Side-chain replacements in a minibinder against a DUF177 domain-containing protein

The target was a DUF177 domain-containing protein from Flavobacteriales.

Target sequence: MSKKIISVFKFIIFVCLINQVKRSDKHILKFSGLKDGLHEFFYSLNEEFFKNFNYSEFNSGKFNISIKLSKKPTNLELKFISKGVINVNCSISNESFNHDLLSKLDLVVNFGEDYDDTNDELLVLPFGSHSIDLDQYFYEMIVLSIPLKLVHPGIKDGTLDSEIVNRLKEFDINQEKSINFDPRWNKLKELKK

Starting minibinder: DDDDDFNRFRLRLLGEEVYENDDYRITLKIINRKENDDEQDELVLYVRPRGSRGRIIFRFPLN

Computed backbone of the complex, before any changes:
């Protein structure tokens, strides 16, 4: 496969390293004291949670998360629902606006010899485990539910300057190319020398 | 810089590809969002340092 793809991976990895995850709070689901059957858990997140993952694509946010857990003799089944609102700057006009989010995840938890979370919908915990770290699932399910391009409603209905709309279209093209031309990547190249 | 080679593993379920070396595992996944006309299909990269239970998401439009 292309060496260009591998070079892009190297630069993305370096960006991840310089934007280290900050871990100040953890959301843990303890299941080892539960009877078989249905259980429900509730969590609240705000923008500070996402700063721990070095994710700052919104100004503020509030998310209410429910998890329905079905405890069975041999596994767990979790259904996550997040209902939230984020405040973001328009990609074109830089005006702020609120955007509602609904995020869902279905997760099966099996038990085995080794930890394995490589499948988004299946978690394998070692035998004897007592809890699940929920933070990664909260991060992924909410981030993936955010539209990649957030545009103030006035831009979509054509009430704003068409030049601003054209810049947004150019940004989309450049974002596809940004794997190779992101200014942070140029900085990375200089540091590796 | 060609120093780090990734071993390629293909998980063809839902269009996933996996690349890894001693330091990192990268999973590529395509998310289809065409149900909404103002949204685009996405290439999602999951970047995981080896030995870590966490991973970071990068998202790129495909249209």
């Amino acid at each position: 496969m292309s060496k260009k793809i591998i070079s892009v991976f190297k630069f993305i990895i370096f960006v991840c390293l310089i934007n280290q995850v900050k871990r100040s709070d953890k959301h843990i689901l303890k299941f080892s004291g539960l009877k078989d059957g249905l259980h429900e858990f509730f969590y609240s997140l705000n923008e500070e949670f996402f700063k721990n993952f070095n994710y700052s694509e919104f100004n503020s946010g509030k998310f209410n998360i429910s998890i329905k857990l079905s405890k069975k003799p041999t596994n767990l089944e979790l259904k996550f629902i997040s209902k939230g609102v984020i405040n973001v700057n328009c990609s074109i006009s830089n005006e702020s606006f609120n955007h509602d989010l609904l995020s869902k995840l279905d997760l099966v938890v099996n038990f085995g010899e080794d930890y394995d979370d490589t499948n988004d919908e299946l978690l394998v915990l070692p035998f004897g485990s007592h809890s699940i770290d929920l933070d990664q699932y909260f991060y992924e399910m909410i981030v993936l539910s955010i539209p990649l391009k957030l545009v103030h409603p006035g831009i979509k209905d054509g009430t704003l300057d068409s030049e601003i709309v054209n810049r947004l279209k150019e940004f989309d093209i450049n974002q596809e190319k940004s794997i190779n031309f992101d200014p942070r990547w140029n900085k990375l190249k200089e540091l590796k020398k | 810089d060609d120093d780090d080679d990734f071993n390629r593993f293909r998980l063809r379920l839902l269009g996933e590809e996996v690349y890894e070396n001693d330091d990192y595992r990268i999973t590529l996944k395509i998310i289809n969002r065409k149900e909404n006309d103002d949204e685009q299909d996405e290439l999602v990269l999951y970047v995981r340092p080896r030995g870590s239970r966490g991973r970071i998401i990068f998202r790129f439009p495909l249209n």

All structures and effects described here came from computational prediction, not from measurement.

In trial 1, R53H+I56V, the predicted interaction suffered relative to the starting design, the first reference. Loop residue R53 had rested against target Y115, while histidine only grazed target R23. On strand 4, I56 had touched target C16 and V21, but the shorter valine kept only C16. Lost reach may have mattered, though the binder also shifted.

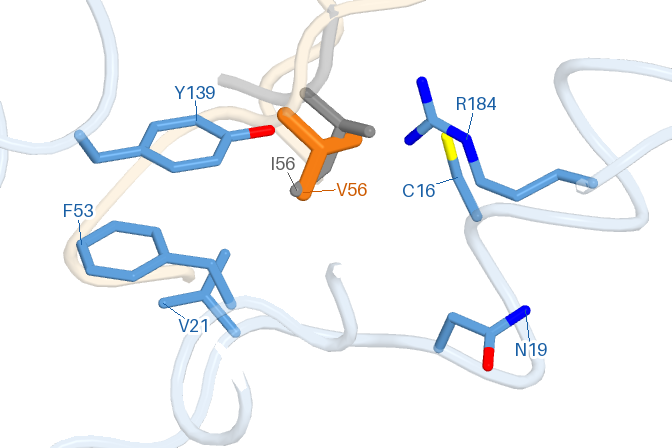
I56V near target C16 and V21, with the old side chain gray, the new one orange and target residues blue. Dashes in these pictures mark polar contacts in a single prediction; the text goes by what most predictions agree on, which may be fewer bonds.

With E42I+R59Y in trial 2, predicted recognition of the target was essentially intact, and the reference stayed. Position 42 on strand 3 lost most of its contact with target L148. On strand 4, tyrosine preserved arginine's hydrogen bonds to the backbone of target V143 and I146, suggesting that these did not require a positive charge.

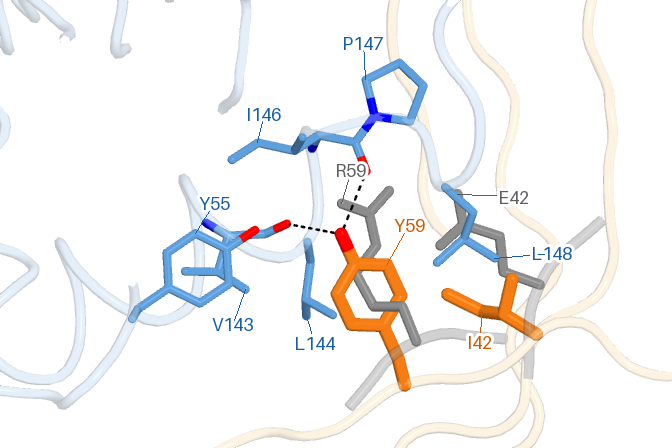
R59Y and E42I near target V143, I146 and L148.

Trial 3, I31N+E39R, had little expected effect on affinity and was not kept. I31 on strand 2 had only brushed target L144, and asparagine made no lasting contact. Position 39 on strand 3 stayed clear of the target with either charge, so there was probably little to lose.

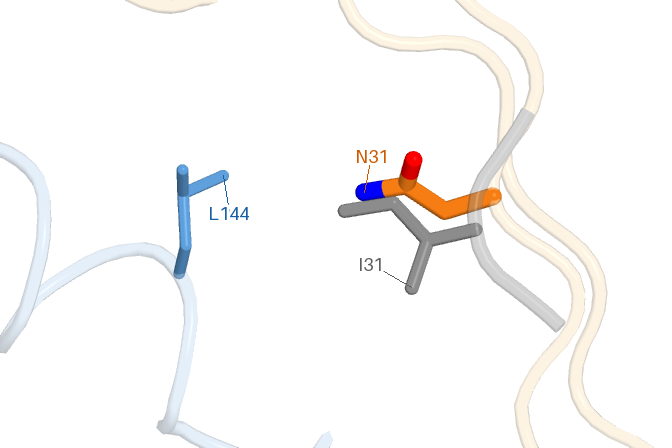
I31N near target L144.

In trial 4, R33E+R55W, the modelled interaction suffered badly, and the binder could not be placed reliably. R33 on strand 2 had hydrogen-bonded to the backbone of target L144, and loop residue R55 had formed salt bridges with target D120 and E140. Tryptophan cannot form those bridges, and glutamate cannot donate to a backbone carbonyl, so either replacement could have been responsible.

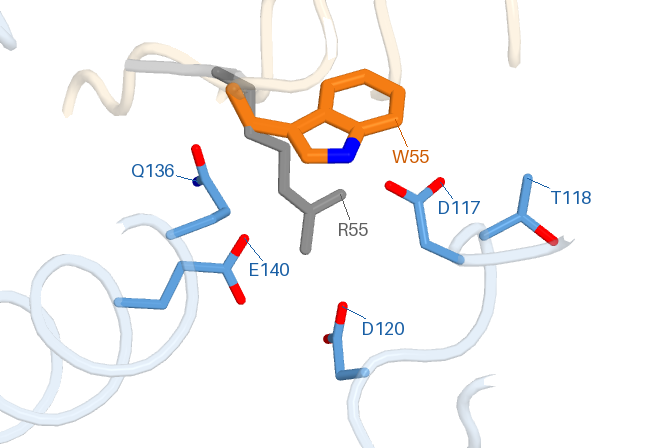
R55W near target D120, Q136 and E140.

With F9Y+Y46F in trial 5, predicted recognition was better, and this became the reference. On strand 3, Y46 had only skimmed target D120, E140 and L144, whereas phenylalanine settled against E140 and L144. Removing the hydroxyl plausibly suited that partly nonpolar helix surface. However, the new loop tyrosine also made slight contact with target L102 and the binder moved, so the credit could not be assigned.

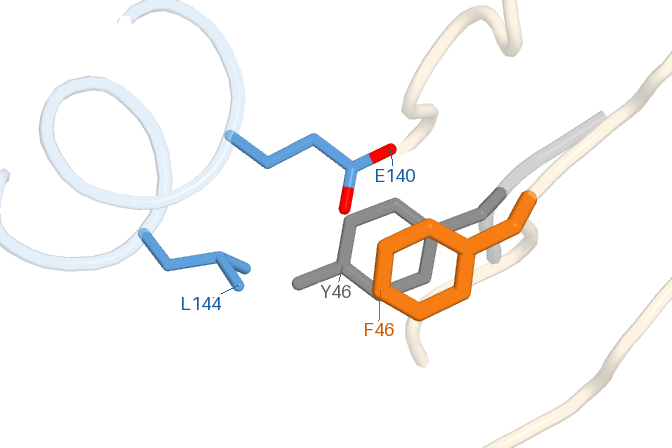
Y46F near target E140 and L144, with the old binder superimposed on the new pose.

Trial 6, R55D+R59Y, was strongly detrimental to predicted affinity and gave no dependable complex. Aspartate put a negative charge where R55 had paired with target D120 and E140. Since R59Y had been tolerated in trial 2, albeit in a different background, the charge reversal was the likelier cause.

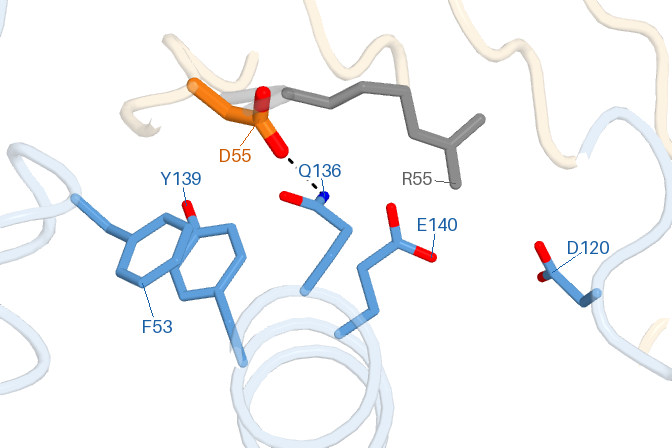
R55D near target D120 and E140.

In trial 7, K29L+L43K, the computed interaction suffered. K29 on strand 2 had formed a salt bridge with target D120, which leucine merely brushed. On strand 3, lysine lost the faint contact L43 had with target L168. The missing bridge may explain the decline, though a charge at a formerly hydrophobic position could also have contributed.

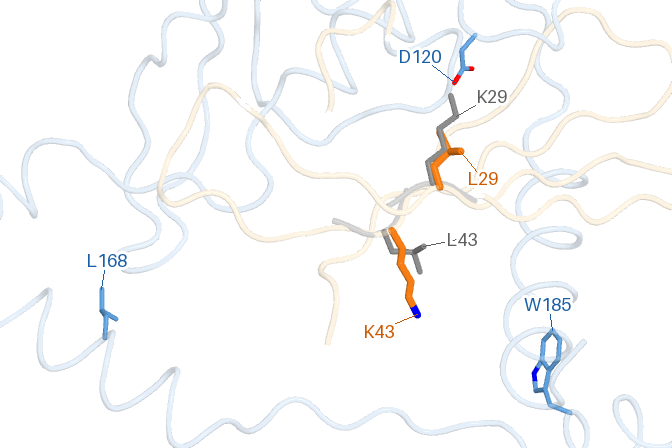
K29L and L43K near target D120, L168 and W185.

With F6H+R33P in trial 8, predicted recognition was poorer. Loop residue F6 had only grazed target K104, and histidine made no stable contact. Proline gave up the hydrogen bond from R33 to the backbone of target L144. It also fits poorly in strands, so both lost bonding and distortion were plausible.

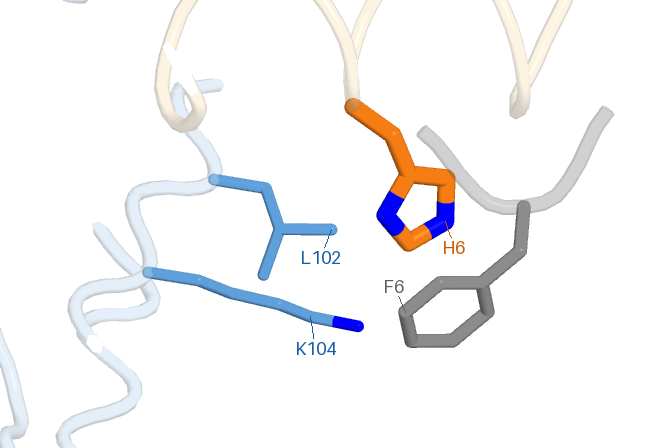
F6H near target L102 and K104, with the old binder superimposed on the new pose.

Trial 9, Y19F+N63Q, was detrimental to expected affinity. On strand 1, Y19 had lain against target M1 and F9, and phenylalanine retained only F9. At the binder's C terminus, glutamine brushed target F181, where asparagine had held no contact. The binder shifted and its Y24 left target L17, but these small differences did not clearly explain the result.

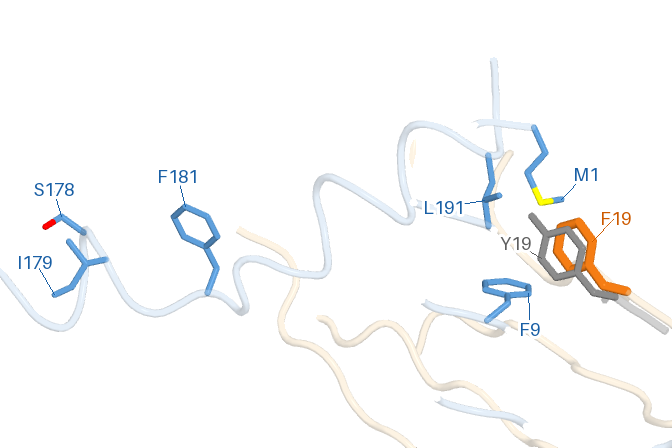
Y19F near target M1 and F9.

In trial 10, F46N+F58N, the predicted interaction suffered severely, leaving no trustworthy placement. F46 had covered target E140 and L144, while F58 on strand 4 had lain against I12 and C16 of another target helix. Small, polar asparagines probably could not replace that nonpolar surface, though the two losses were not separated.

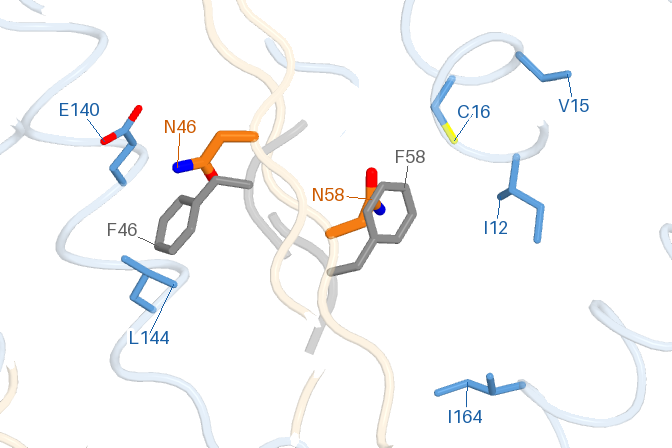
F58N and F46N near target I12, C16, E140 and L144.

With D38L+R59A in trial 11, modelled recognition was poorer. Leucine removed the salt bridge between D38 on strand 3 and target K149. Alanine at 59 still touched target L148 but lost the hydrogen bonds to the backbone of V143 and I146. Tyrosine had kept those bonds in trial 2, which suggested a need for a long donor, although the lost bridge could also account for the drop.

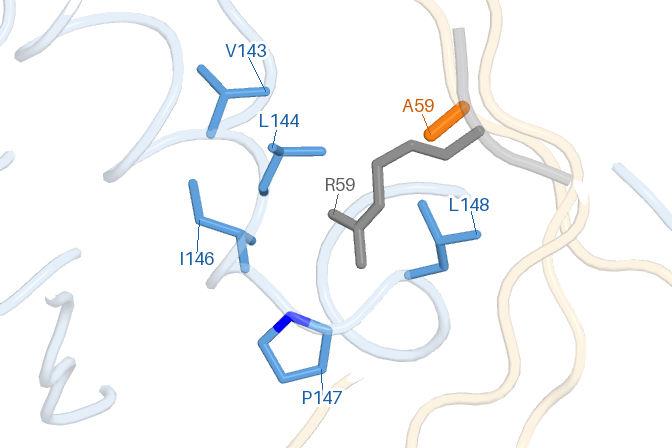
R59A near target V143, I146 and L148.

Trial 12, Y9L+I30F, was detrimental to predicted affinity. Leucine lost the light touch of Y9 on target L102, and position 30 on strand 2 had no persistent target contact before or after. The binder shifted, but the contacts offered little explanation.

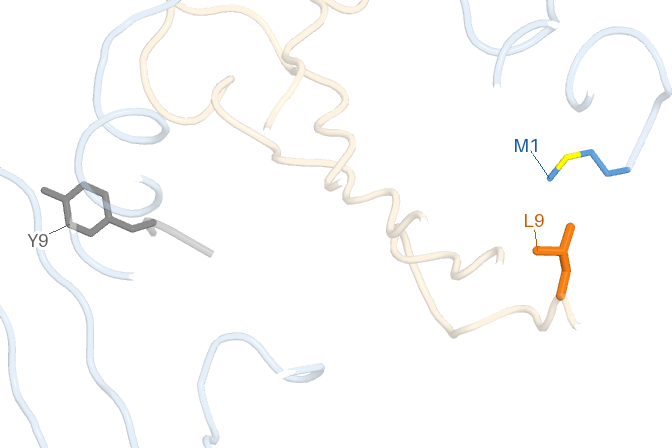
Y9L with target M1, the old binder superimposed on the new pose.

In trial 13, E16K+I57A, the computed interaction suffered greatly, and no reliable complex emerged. E16 on strand 1 had made no regular target contact. I57 on strand 4 had nestled among target Y139, E140, V143 and L144, with a backbone hydrogen bond to Y139. Alanine would leave much of that space empty, making it the stronger suspect.

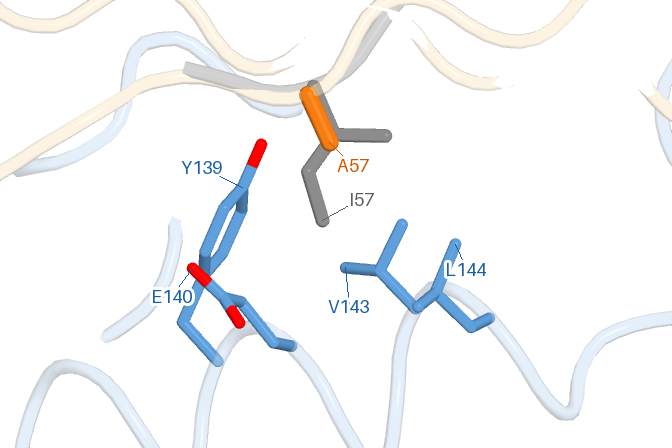
I57A near target Y139, E140, V143 and L144.

With Y19F+I56Q in trial 14, predicted recognition was far better, and this became the reference. I56 had touched only target C16 in the previous reference. Glutamine reached C16 and V21 and hydrogen-bonded to target N54 and the backbone of N19. Its length and amide apparently suited this partly polar site, offering what valine had lacked in trial 1.

As the binder shifted, position 19 left target M1 and F9 for L188, K189 and K192, and binder Y24 gained a hydrogen bond to the backbone of target L191. Y19F had been part of a poorer variant in trial 9, which pointed toward I56Q, but the two may have worked together.

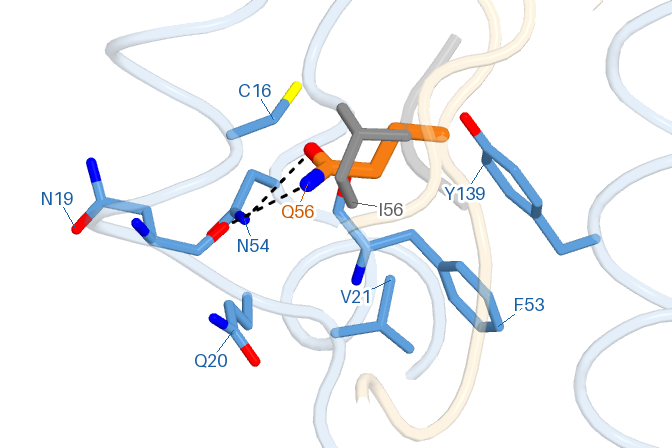
I56Q near target C16, N19, V21 and N54.

Trial 15, R8P+E39D, left expected affinity about the same and was not kept. Proline grazed target L102 from a loop position where arginine had held no contact. Position 39 again stayed off the target, consistent with its tolerance in trial 3.

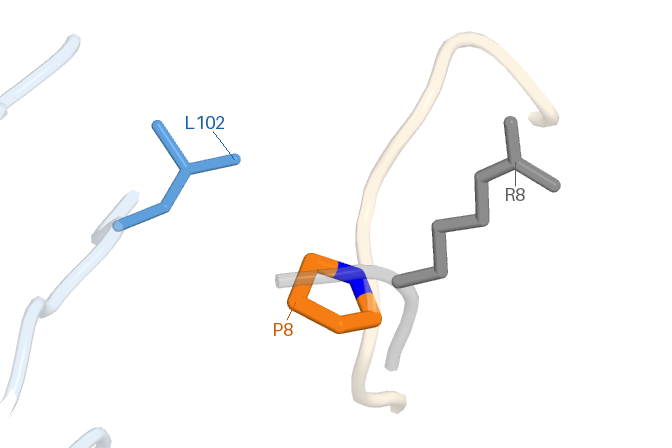
R8P near target L102.

The best design overall came from trial 14. It carried F9Y+Y19F+Y46F+I56Q and had a confidently modelled interface, with predicted binding far better than at the start.

Final minibinder: DDDDDFNRYRLRLLGEEVFENDDYRITLKIINRKENDDEQDELVLFVRPRGSRGRQIFRFPLN

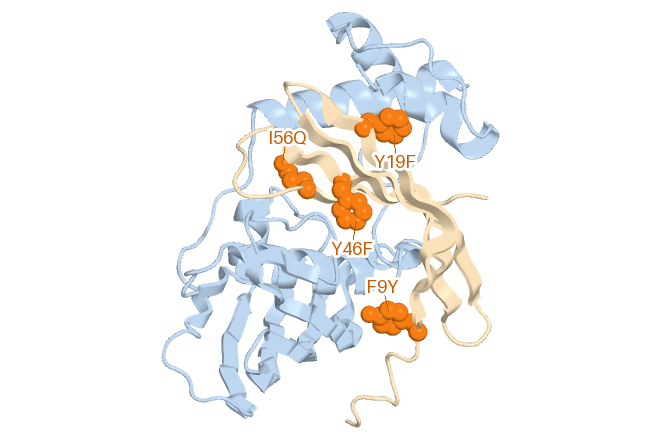
The final complex, with the target pale blue, the binder pale orange and side chains that differ from the start as orange spheres.

Because replacements came in pairs, preferences at single positions remained inferences. The predictions favored an interface built around binder strand 4. That meant a long, neutral hydrogen-bonding residue at 56 near target N19 and N54, a bulky aliphatic residue at 57 against target Y139, V143 and L144, and a large hydrophobic one at 58 against target I12 and C16. At 59, arginine or tyrosine could reach the backbone of target V143 and I146.

Around that strand, the predictions favored phenylalanine at 46 and, alongside Q56, at 19. They also favored positive charges at 55 and 29 facing target D120 and E140, arginine at 33 near the target backbone, and aspartate at 38 opposite target K149. The things to avoid were removing or reversing those charges, shrinking the side chains at 46 or 56 through 59, and placing proline at 33.